DUF982 domain-containing protein, from an unclassified *Mesorhizobium*, is the target: MRCFSSPIYVRTDRPGLRHGVNHVKEAAEQLRKWSKRGPRWHKAMTLCQSALEGDPIDSQIVRKAFEAAAKEADMLFPSD

The starting binder is a nanobody, numbered here sequentially from its first residue: EVQLVESGGGLVQAGGSLRLSCVASGIIIRDHELAWYRQPPGNERDWVATIKGDSTEYADSVKGRFTVSRDNAKNTLYLQMNSLEPEDTATYYCWDGVTWIWGQGTLVTVSS

This is the structural model for those sequences.
């Protein structure tokens, strides 16, 4: 199971609504939607792809890379 | 049938140059976000360069040495690699970010 230790909340196409990303498959689905694809996006995408292909990658490593990609793309849902 | 086919890889001495090509068939790549990746032997696939519209972006390890370009008339993506180093040895893949299709890869070996 490739669940994150806690969700990463990202923006949706509806302002004010967030989506909690809880595992590698959801992270890959979110990455596919984003148009801002910098170096951190590319790292997160390759890690997600490797994990989904069955490589034994720690889901917390994927989570950290995904959070960095979300921040880079300005897709993190703001807290407070 | 939709395919991306890389070519131009081979054995080259350090300091040398190669030009990789990625020919698309079954799709039109005009205005697509396109990228090059590479996978060194025994290592993970790493991002190299992206072209989207007129904008290009490069990994720090290749800036100033590699140039990505596109010829829409030939439906082809290019990677010009100059000042090659042994650390550039890898299988190079092209990728279309709109269709999410990968090529089969072309091997580049840089000898010292």
């Amino acid at each position: 199971m490739r669940c994150f230790s806690s969700p990463i909340y990202v923006r949706t196409d509806r302002p004010g609504l967030r989506h909690g990303v809880n595992h590698v498959k959801e992270a890959a689905e979110q990455l596919r939607k984003w148009s801002k694809r910098g170096p951190r996006w590319h790292k997160a995408m390759t890690l997600c792809q490797s994990a989904l292909e069955g490589d034994p990658i720690d889901s917390q490593i994927v989570r950290k890379a995904f959070e960095a990609a979300a921040k880079e793309a300005d897709m993190l849902f703001p807290s407070d | 049938e939709v395919q991306l086919v890389e070519s131009g890889g081979g054995l080259v001495q350090a300091g040398g140059s190669l030009r990789l090509s990625c020919v698309a068939s079954g799709i039109i790549i005009r205005d697509h976000e396109l990228a090059w990746y590479r996978q060194p032997p025994g290592n993970e696939r790493d991002w190299v360069a992206t072209i989207k519209g007129d904008s290009t972006e490069y990994a720090d390890s290749v800036k100033g040495r590699f140039t990505v370009s596109r010829d829409n008339a030939k439906n082809t993506l290019y990677l010009q690699m100059n000042s090659l180093e042994p650390e550039d040895t890898a299988t190079y893949y092209c990728w279309d970010g709109v269709t999410w299709i990968w090529g089969q890869g072309t091997l580049v070996t840089v000898s010292s």

Structures and binding effects alike were computed, by scoring interfaces that a model had generated, and nothing was measured in the lab.

## W100F

Carrying W100F, the binder was probably a stronger binder than the starting design. Position 100 sits in CDR3, the third binding loop. With tryptophan there, the model settled on no reliable interface. With phenylalanine, the ring lay against the target's R32, R37, W41 and M45. A smaller ring may have fitted this mixed greasy and charged surface more easily. W100F was carried forward as the new baseline.

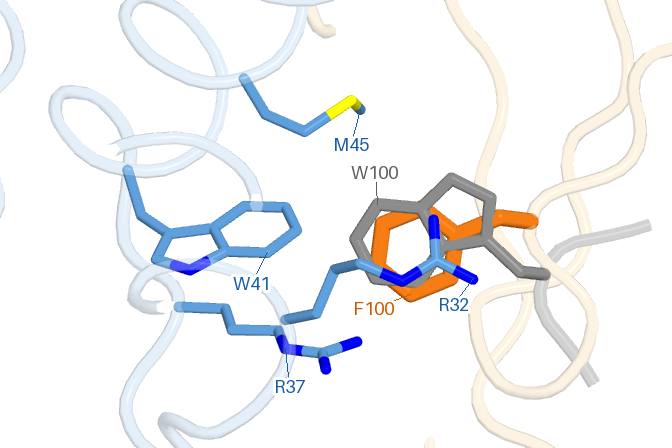
Close-up of W100F, with the old side chain in gray, the new one in orange and the target's R32, R37, W41 and M45 in blue. Each close-up shows one of several predicted models, with close polar atoms joined by dashes; the text goes by what most predictions agree on, which may be fewer bonds.

## G97E

In the model, G97E rendered the binder far less sticky toward the target. G97, also in CDR3, had offered a hydrogen bond from its backbone to the target's R37. With glutamate there, no dependable interface was predicted. A negative side chain should suit a positive arginine, so charge alone doesn't explain the drop. One possibility is that E33, already paired with R37 in the baseline, left the newcomer without a free partner. The baseline stayed at W100F.

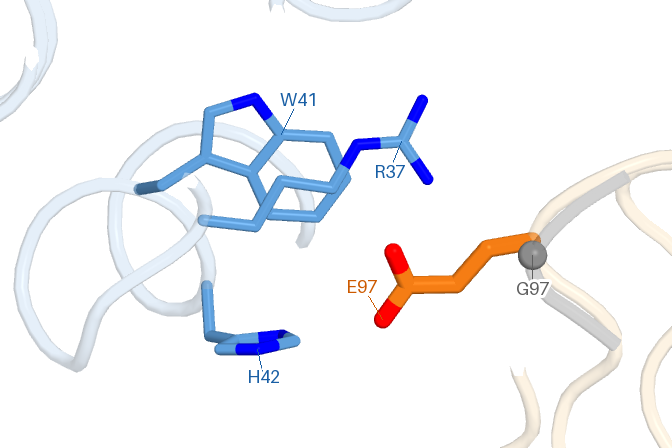
Close-up of G97E, laid onto the earlier design's pose, with the target's R37, W41 and H42.

## E33M, T50H and G97E

The predicted affinity of the E33M, T50H and G97E variant for the target increased by a large margin. In CDR1, E33 had formed a salt bridge with the target's R37; M33 instead rested against R37 and W41. In CDR2, T50 had hydrogen-bonded to the target's H42; H50 kept such a bond and also lay against R37 and H42. In CDR3, E97 now made the salt bridge with R37, touched W41 and hydrogen-bonded to R32 through its backbone.

The whole pose shifted too. The binder's W47 gained contact with G38 and its W95 a hydrogen bond to Q49, while F100 moved off W41. Swapping E33 for an uncharged residue may have freed R37 to pair with E97, but the three mutations came together, so none can be credited alone. All three joined the baseline.

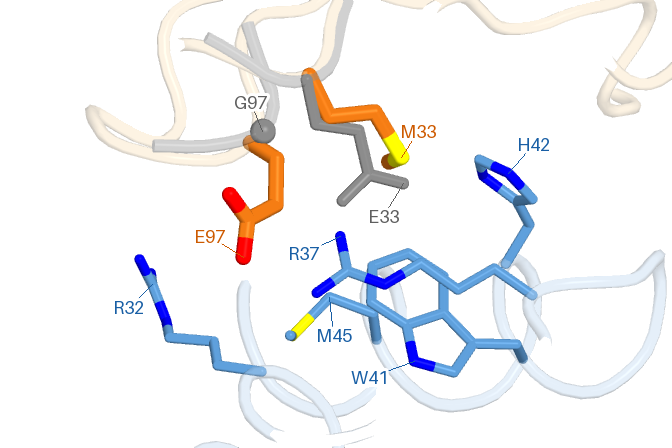
Close-up of G97E and E33M, with the old binder laid onto the new pose, and the target's R32, R37, W41, H42 and M45.

## F100S

F100S appeared to impair predicted binding to the target severely. In the new baseline, F100 lay against the target's R32, M45 and Q49, and its backbone hydrogen-bonded to Q49. S100 still hydrogen-bonded to R32 and Q49, but the contact with M45 was gone, as was a backbone hydrogen bond from the neighboring V98 to R32. Serine is small and polar, so it probably couldn't replace the greasy bulk of the ring. The baseline kept F100.

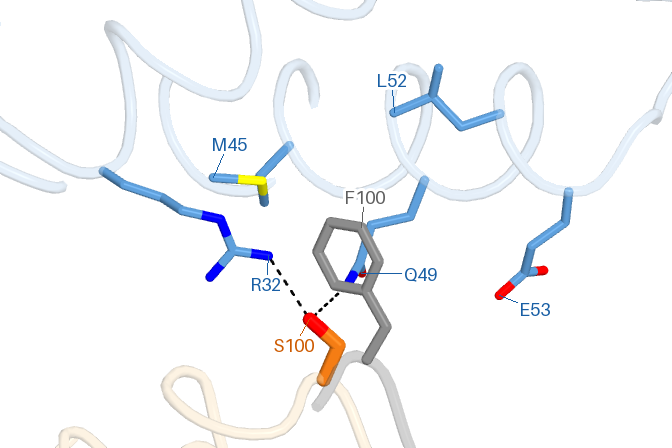
Close-up of F100S with the target's R32, M45, Q49, L52 and E53.

## H32R

The H32R variant, modelled in complex with the target, was seemingly a weaker binder, by a plain margin. Position 32 is in CDR1, and neither histidine nor arginine made a steady contact with the target there. What changed was next door: the binder's M33 no longer rested against the target's R37. That loss may account for part of the drop, though the contacts don't settle it. The baseline kept H32.

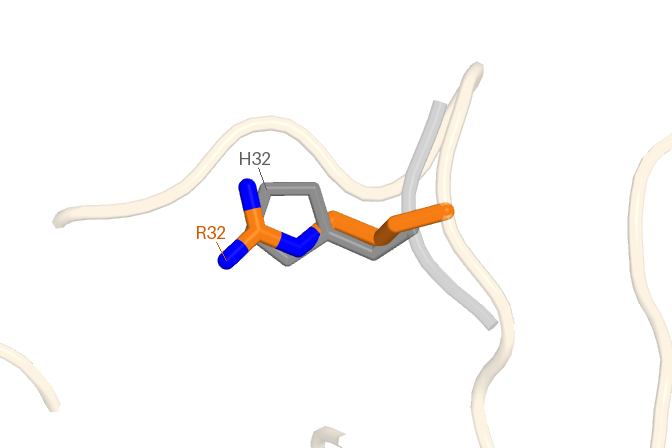
Close-up of H32R, where no target residue is close enough to be drawn.

## S55R

S55R left the binder an equally good one, as far as the predictions could tell. S55 in CDR2 had no steady contact with the target, and the much longer arginine only grazed the target's S35. The position seems to lie at the edge of the interface, where a new side chain has little to gain or lose. The baseline kept S55.

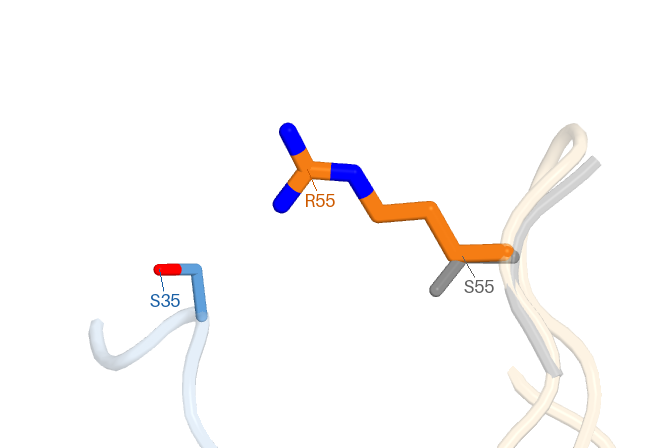
Close-up of S55R with the target's S35.

## H50N

Carrying H50N, the binder was probably a far weaker binder than the baseline. H50 in CDR2 had lain against the target's R37 and H42 and hydrogen-bonded to H42. With asparagine, the model no longer produced an interface it could stand behind. Asparagine can also hydrogen-bond, but it is smaller and has no aromatic ring, so polarity by itself was probably not enough here. The baseline kept H50.

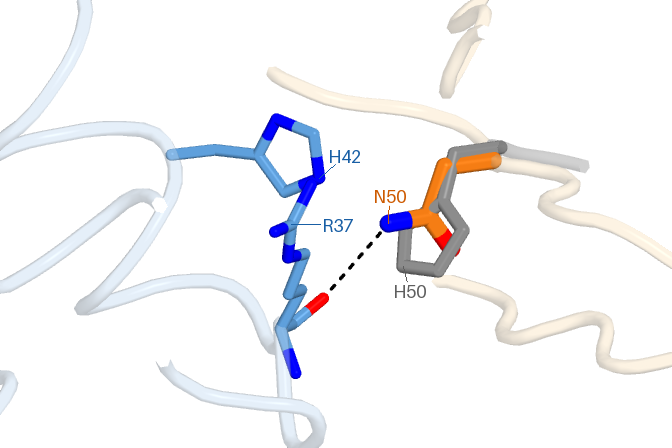
Close-up of H50N with the target's R37 and H42.

## A35I, E97I and F100D

In the model, the A35I, E97I and F100D mutations together rendered the binder much less sticky toward the target. A35 in CDR1 had made only slight contact with the target's H42. The two CDR3 positions carried far more: E97 its salt bridge with R37, and F100 its contacts with R32, M45 and Q49. No trustworthy interface remained. Isoleucine cannot supply the charge of E97, nor aspartate the ring of F100, but the variant doesn't show which change mattered most. The baseline was unchanged.

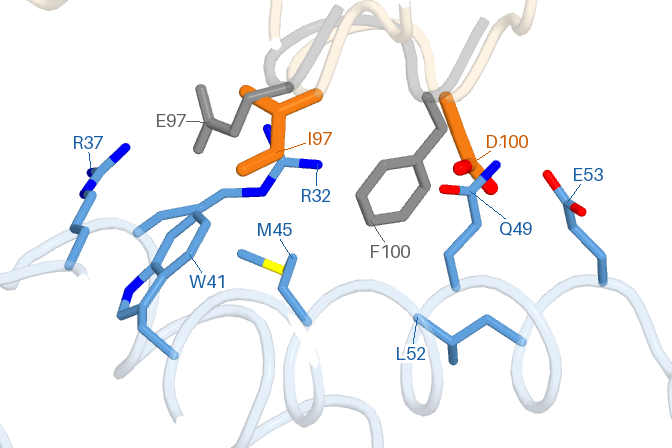
Close-up of E97I and F100D, laid onto the earlier design's pose, with the target's R32, R37, W41, M45, Q49, L52 and E53.

## A35P, K52R and F100W

The predicted affinity of the A35P, K52R and F100W variant for the target decreased sharply. On contacts alone this is puzzling. P35 pressed against the target's H42, R52 in CDR2 touched R37 despite their like charges, and W100 kept everything F100 had touched while adding A28 and L52. The one loss listed was between the binder's W95 and the target's W41. The contacts don't explain so large a drop, and the three mutations can't be separated. The baseline stayed as it was.

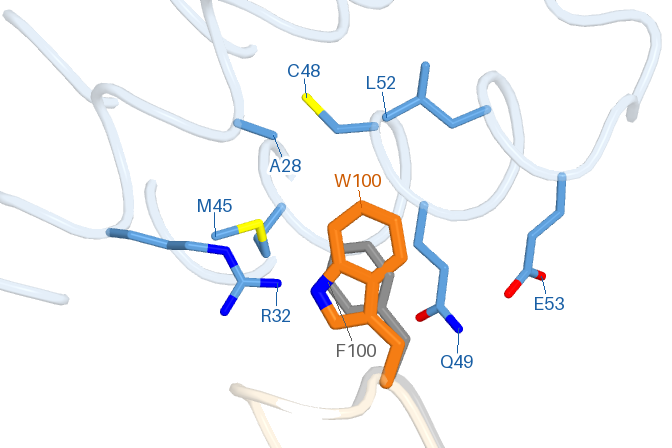
Close-up of F100W with the target's A28, R32, M45, C48, Q49, L52 and E53.

## E97K

E97K appeared to impair predicted binding to the target badly. E97 had paired with the target's R37, touched W41 and hydrogen-bonded to R32 through its backbone. Lysine reverses the charge, placing a positive side chain where the target already presents two arginines. Repulsion is a likely reason that no convincing interface survived. The baseline kept E97.

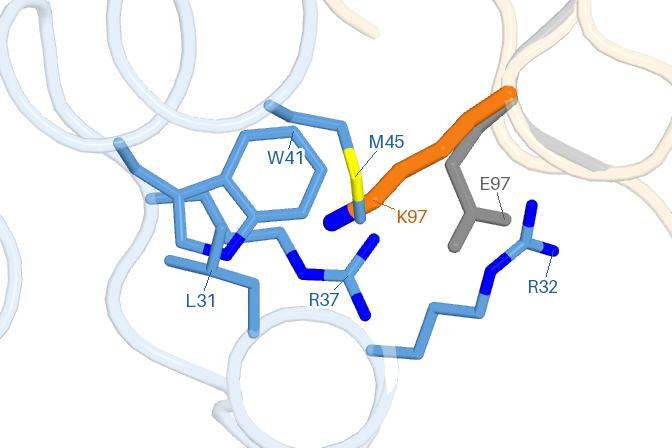
Close-up of E97K, laid onto the earlier design's pose, with the target's L31, R32, R37, W41 and M45.

## H50R, V98I and F100S

The H50R, V98I and F100S variant, modelled in complex with the target, was seemingly a much weaker binder. All three positions had touched the target: H50 at R37 and H42, V98 through a backbone hydrogen bond to R32, and F100 at R32, M45 and Q49. The model no longer held a firm interface. F100S had already been predicted to be very damaging alone, so it could account for the result; what H50R and V98I added is unknown. The baseline was unchanged.

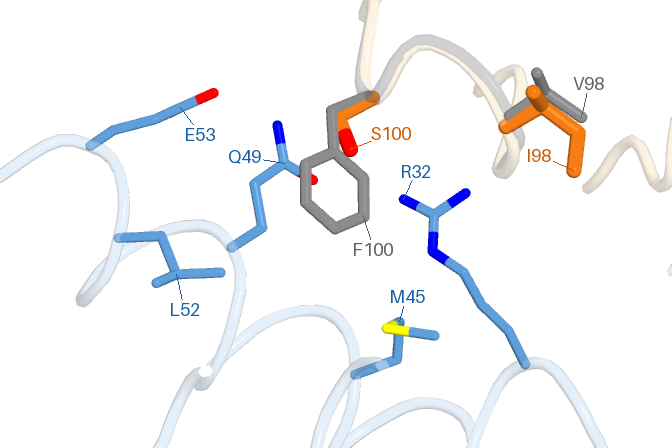
Close-up of F100S and V98I, laid onto the earlier design's pose, with the target's R32, M45, Q49, L52 and E53.

## V98K

V98K left the binder a stronger one, by a plain margin in the predictions. This CDR3 valine had hydrogen-bonded to the target's R32 through its backbone. K98 lost that bond and made only glancing contact with R32, while the neighboring E97 now lay against R32. A lysine beside an arginine isn't an obvious gain, and the contacts explain it only in part, perhaps through E97. V98K joined the baseline.

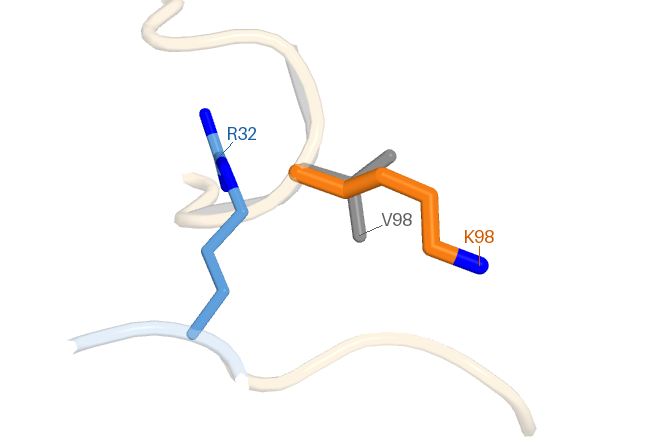
Close-up of V98K with the target's R32.

## E97W

Carrying E97W, the binder was probably a far weaker binder than the new baseline. There, E97 formed salt bridges with both R32 and R37 of the target and also touched W41. Tryptophan could in principle stack on such a surface, but it has no negative charge to offer two arginines, and the model lost its confidence in the interface. The baseline kept E97.

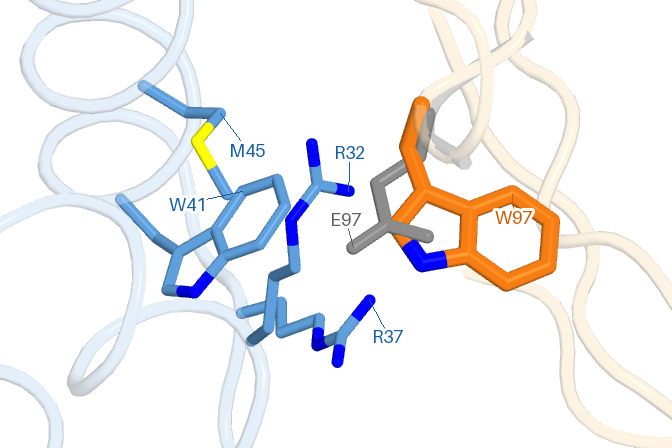
Close-up of E97W, laid onto the earlier design's pose, with the target's R32, R37, W41 and M45.

## E97L

In the model, E97L rendered the binder far less sticky toward the target. Leucine is closer to glutamate in size than tryptophan is, but it is uncharged, so the salt bridges to the target's R32 and R37 could not form. No secure interface was predicted, which suggests that charge matters here more than bulk. The baseline kept E97.

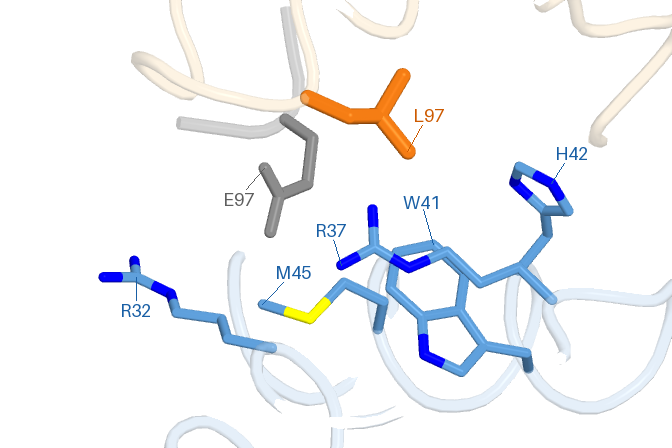
Close-up of E97L with the target's R32, R37, W41, H42 and M45.

## M33F, E97L and F100E

The predicted affinity of the M33F, E97L and F100E variant for the target decreased greatly. M33 had rested against the target's R37 and W41, E97 had bridged the two arginines, and F100 had covered R32, M45 and Q49. None of these contacts could be relied on afterward. E97L alone had already been predicted to cost a great deal, so the effects of M33F and F100E stay hidden. The baseline was unchanged.

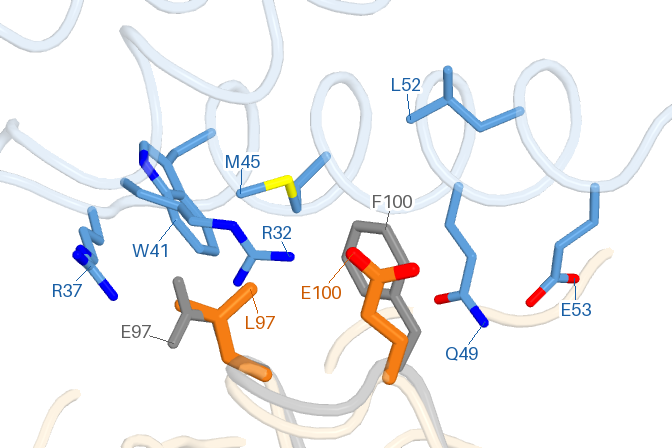
Close-up of E97L and F100E, laid onto the earlier design's pose, with the target's R32, R37, W41, M45, Q49, L52 and E53.

## M33V, E97R and F100I

Together, M33V, E97R and F100I appeared to impair predicted binding to the target severely. The same three positions changed, and again no solid interface emerged. E97R sets a positive charge against the target's R32 and R37, a likely source of repulsion, as with E97K. Valine at 33 and isoleucine at 100 stay greasy, but this variant can't show whether either would be tolerated alone. The baseline stayed as it was.

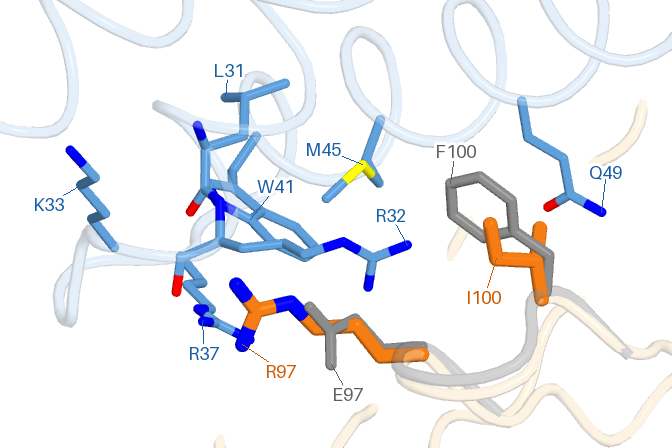
Close-up of E97R and F100I, laid onto the earlier design's pose, with the target's L31, R32, K33, R37, W41, M45 and Q49.

## F100K

The F100K variant, modelled in complex with the target, was seemingly a far weaker binder. Lysine is long, but it swaps an aromatic ring for a positive charge near the target's R32, and the contacts with R32, M45 and Q49 were no longer predicted with any certainty. Loss of the greasy ring is the likelier common thread, since the uncharged F100S also fared badly. The baseline kept F100.

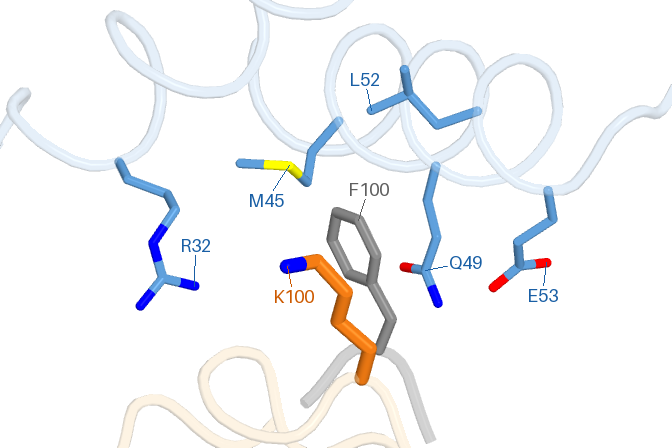
Close-up of F100K with the target's R32, M45, Q49, L52 and E53.

## E97G

E97G left the binder a much weaker one, according to the predictions. Glycine has no side chain to reach the target's R32, R37 or W41, and the model found no interface it could trust. The starting design had glycine here too, but it also had E33 to pair with R37; with M33 in place, nothing obvious took over that role. The baseline kept E97.

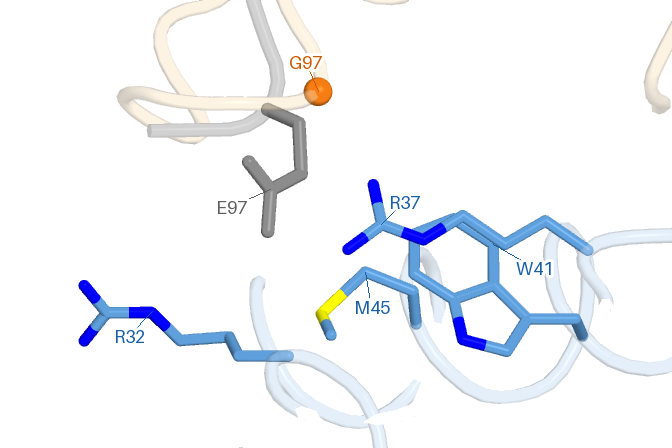
Close-up of E97G with the target's R32, R37, W41 and M45.

## The best design and what this target wants

The best design overall was the V98K variant, which differs from the start by E33M, T50H, G97E, V98K and W100F and is predicted to bind far more strongly: EVQLVESGGGLVQAGGSLRLSCVASGIIIRDHMLAWYRQPPGNERDWVAHIKGDSTEYADSVKGRFTVSRDNAKNTLYLQMNSLEPEDTATYYCWDEKTFIWGQGTLVTVSS

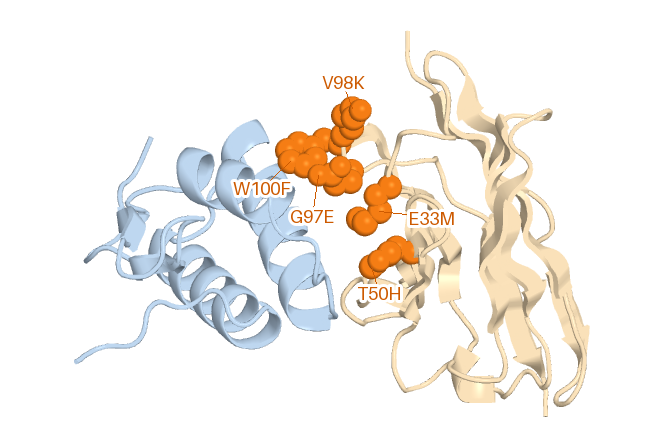
The whole final complex, with the target in pale blue, the binder in pale orange and the side chains that differ from the start as orange spheres.

The predictions favor a binder that answers two features of this target: a pair of arginines, R32 and R37, and a neighboring helical surface that includes W41, H42, M45 and Q49.

Position 97 wants a negative side chain. Lysine, tryptophan, leucine and glycine each cost a great deal alone once glutamate was established. Yet G97E also failed by itself at first, so it seems to need the right surroundings, possibly without E33.

Position 100 wants an aromatic ring, and phenylalanine did better than the original tryptophan. Serine and lysine were each very damaging alone; other replacements were tried only in company.

Position 50 favors histidine over asparagine, and M33 suits the final pose, though its own contribution was never isolated. K98 helped for reasons that remain partly unclear. Around these, the binder's W47, W95 and Y37 contribute further contacts, and E44 pairs with the target's K43.

The predictions advise against positive or uncharged residues at 97 and small or charged ones at 100. H32 is better left alone than turned into arginine, while position 55 appears to matter little.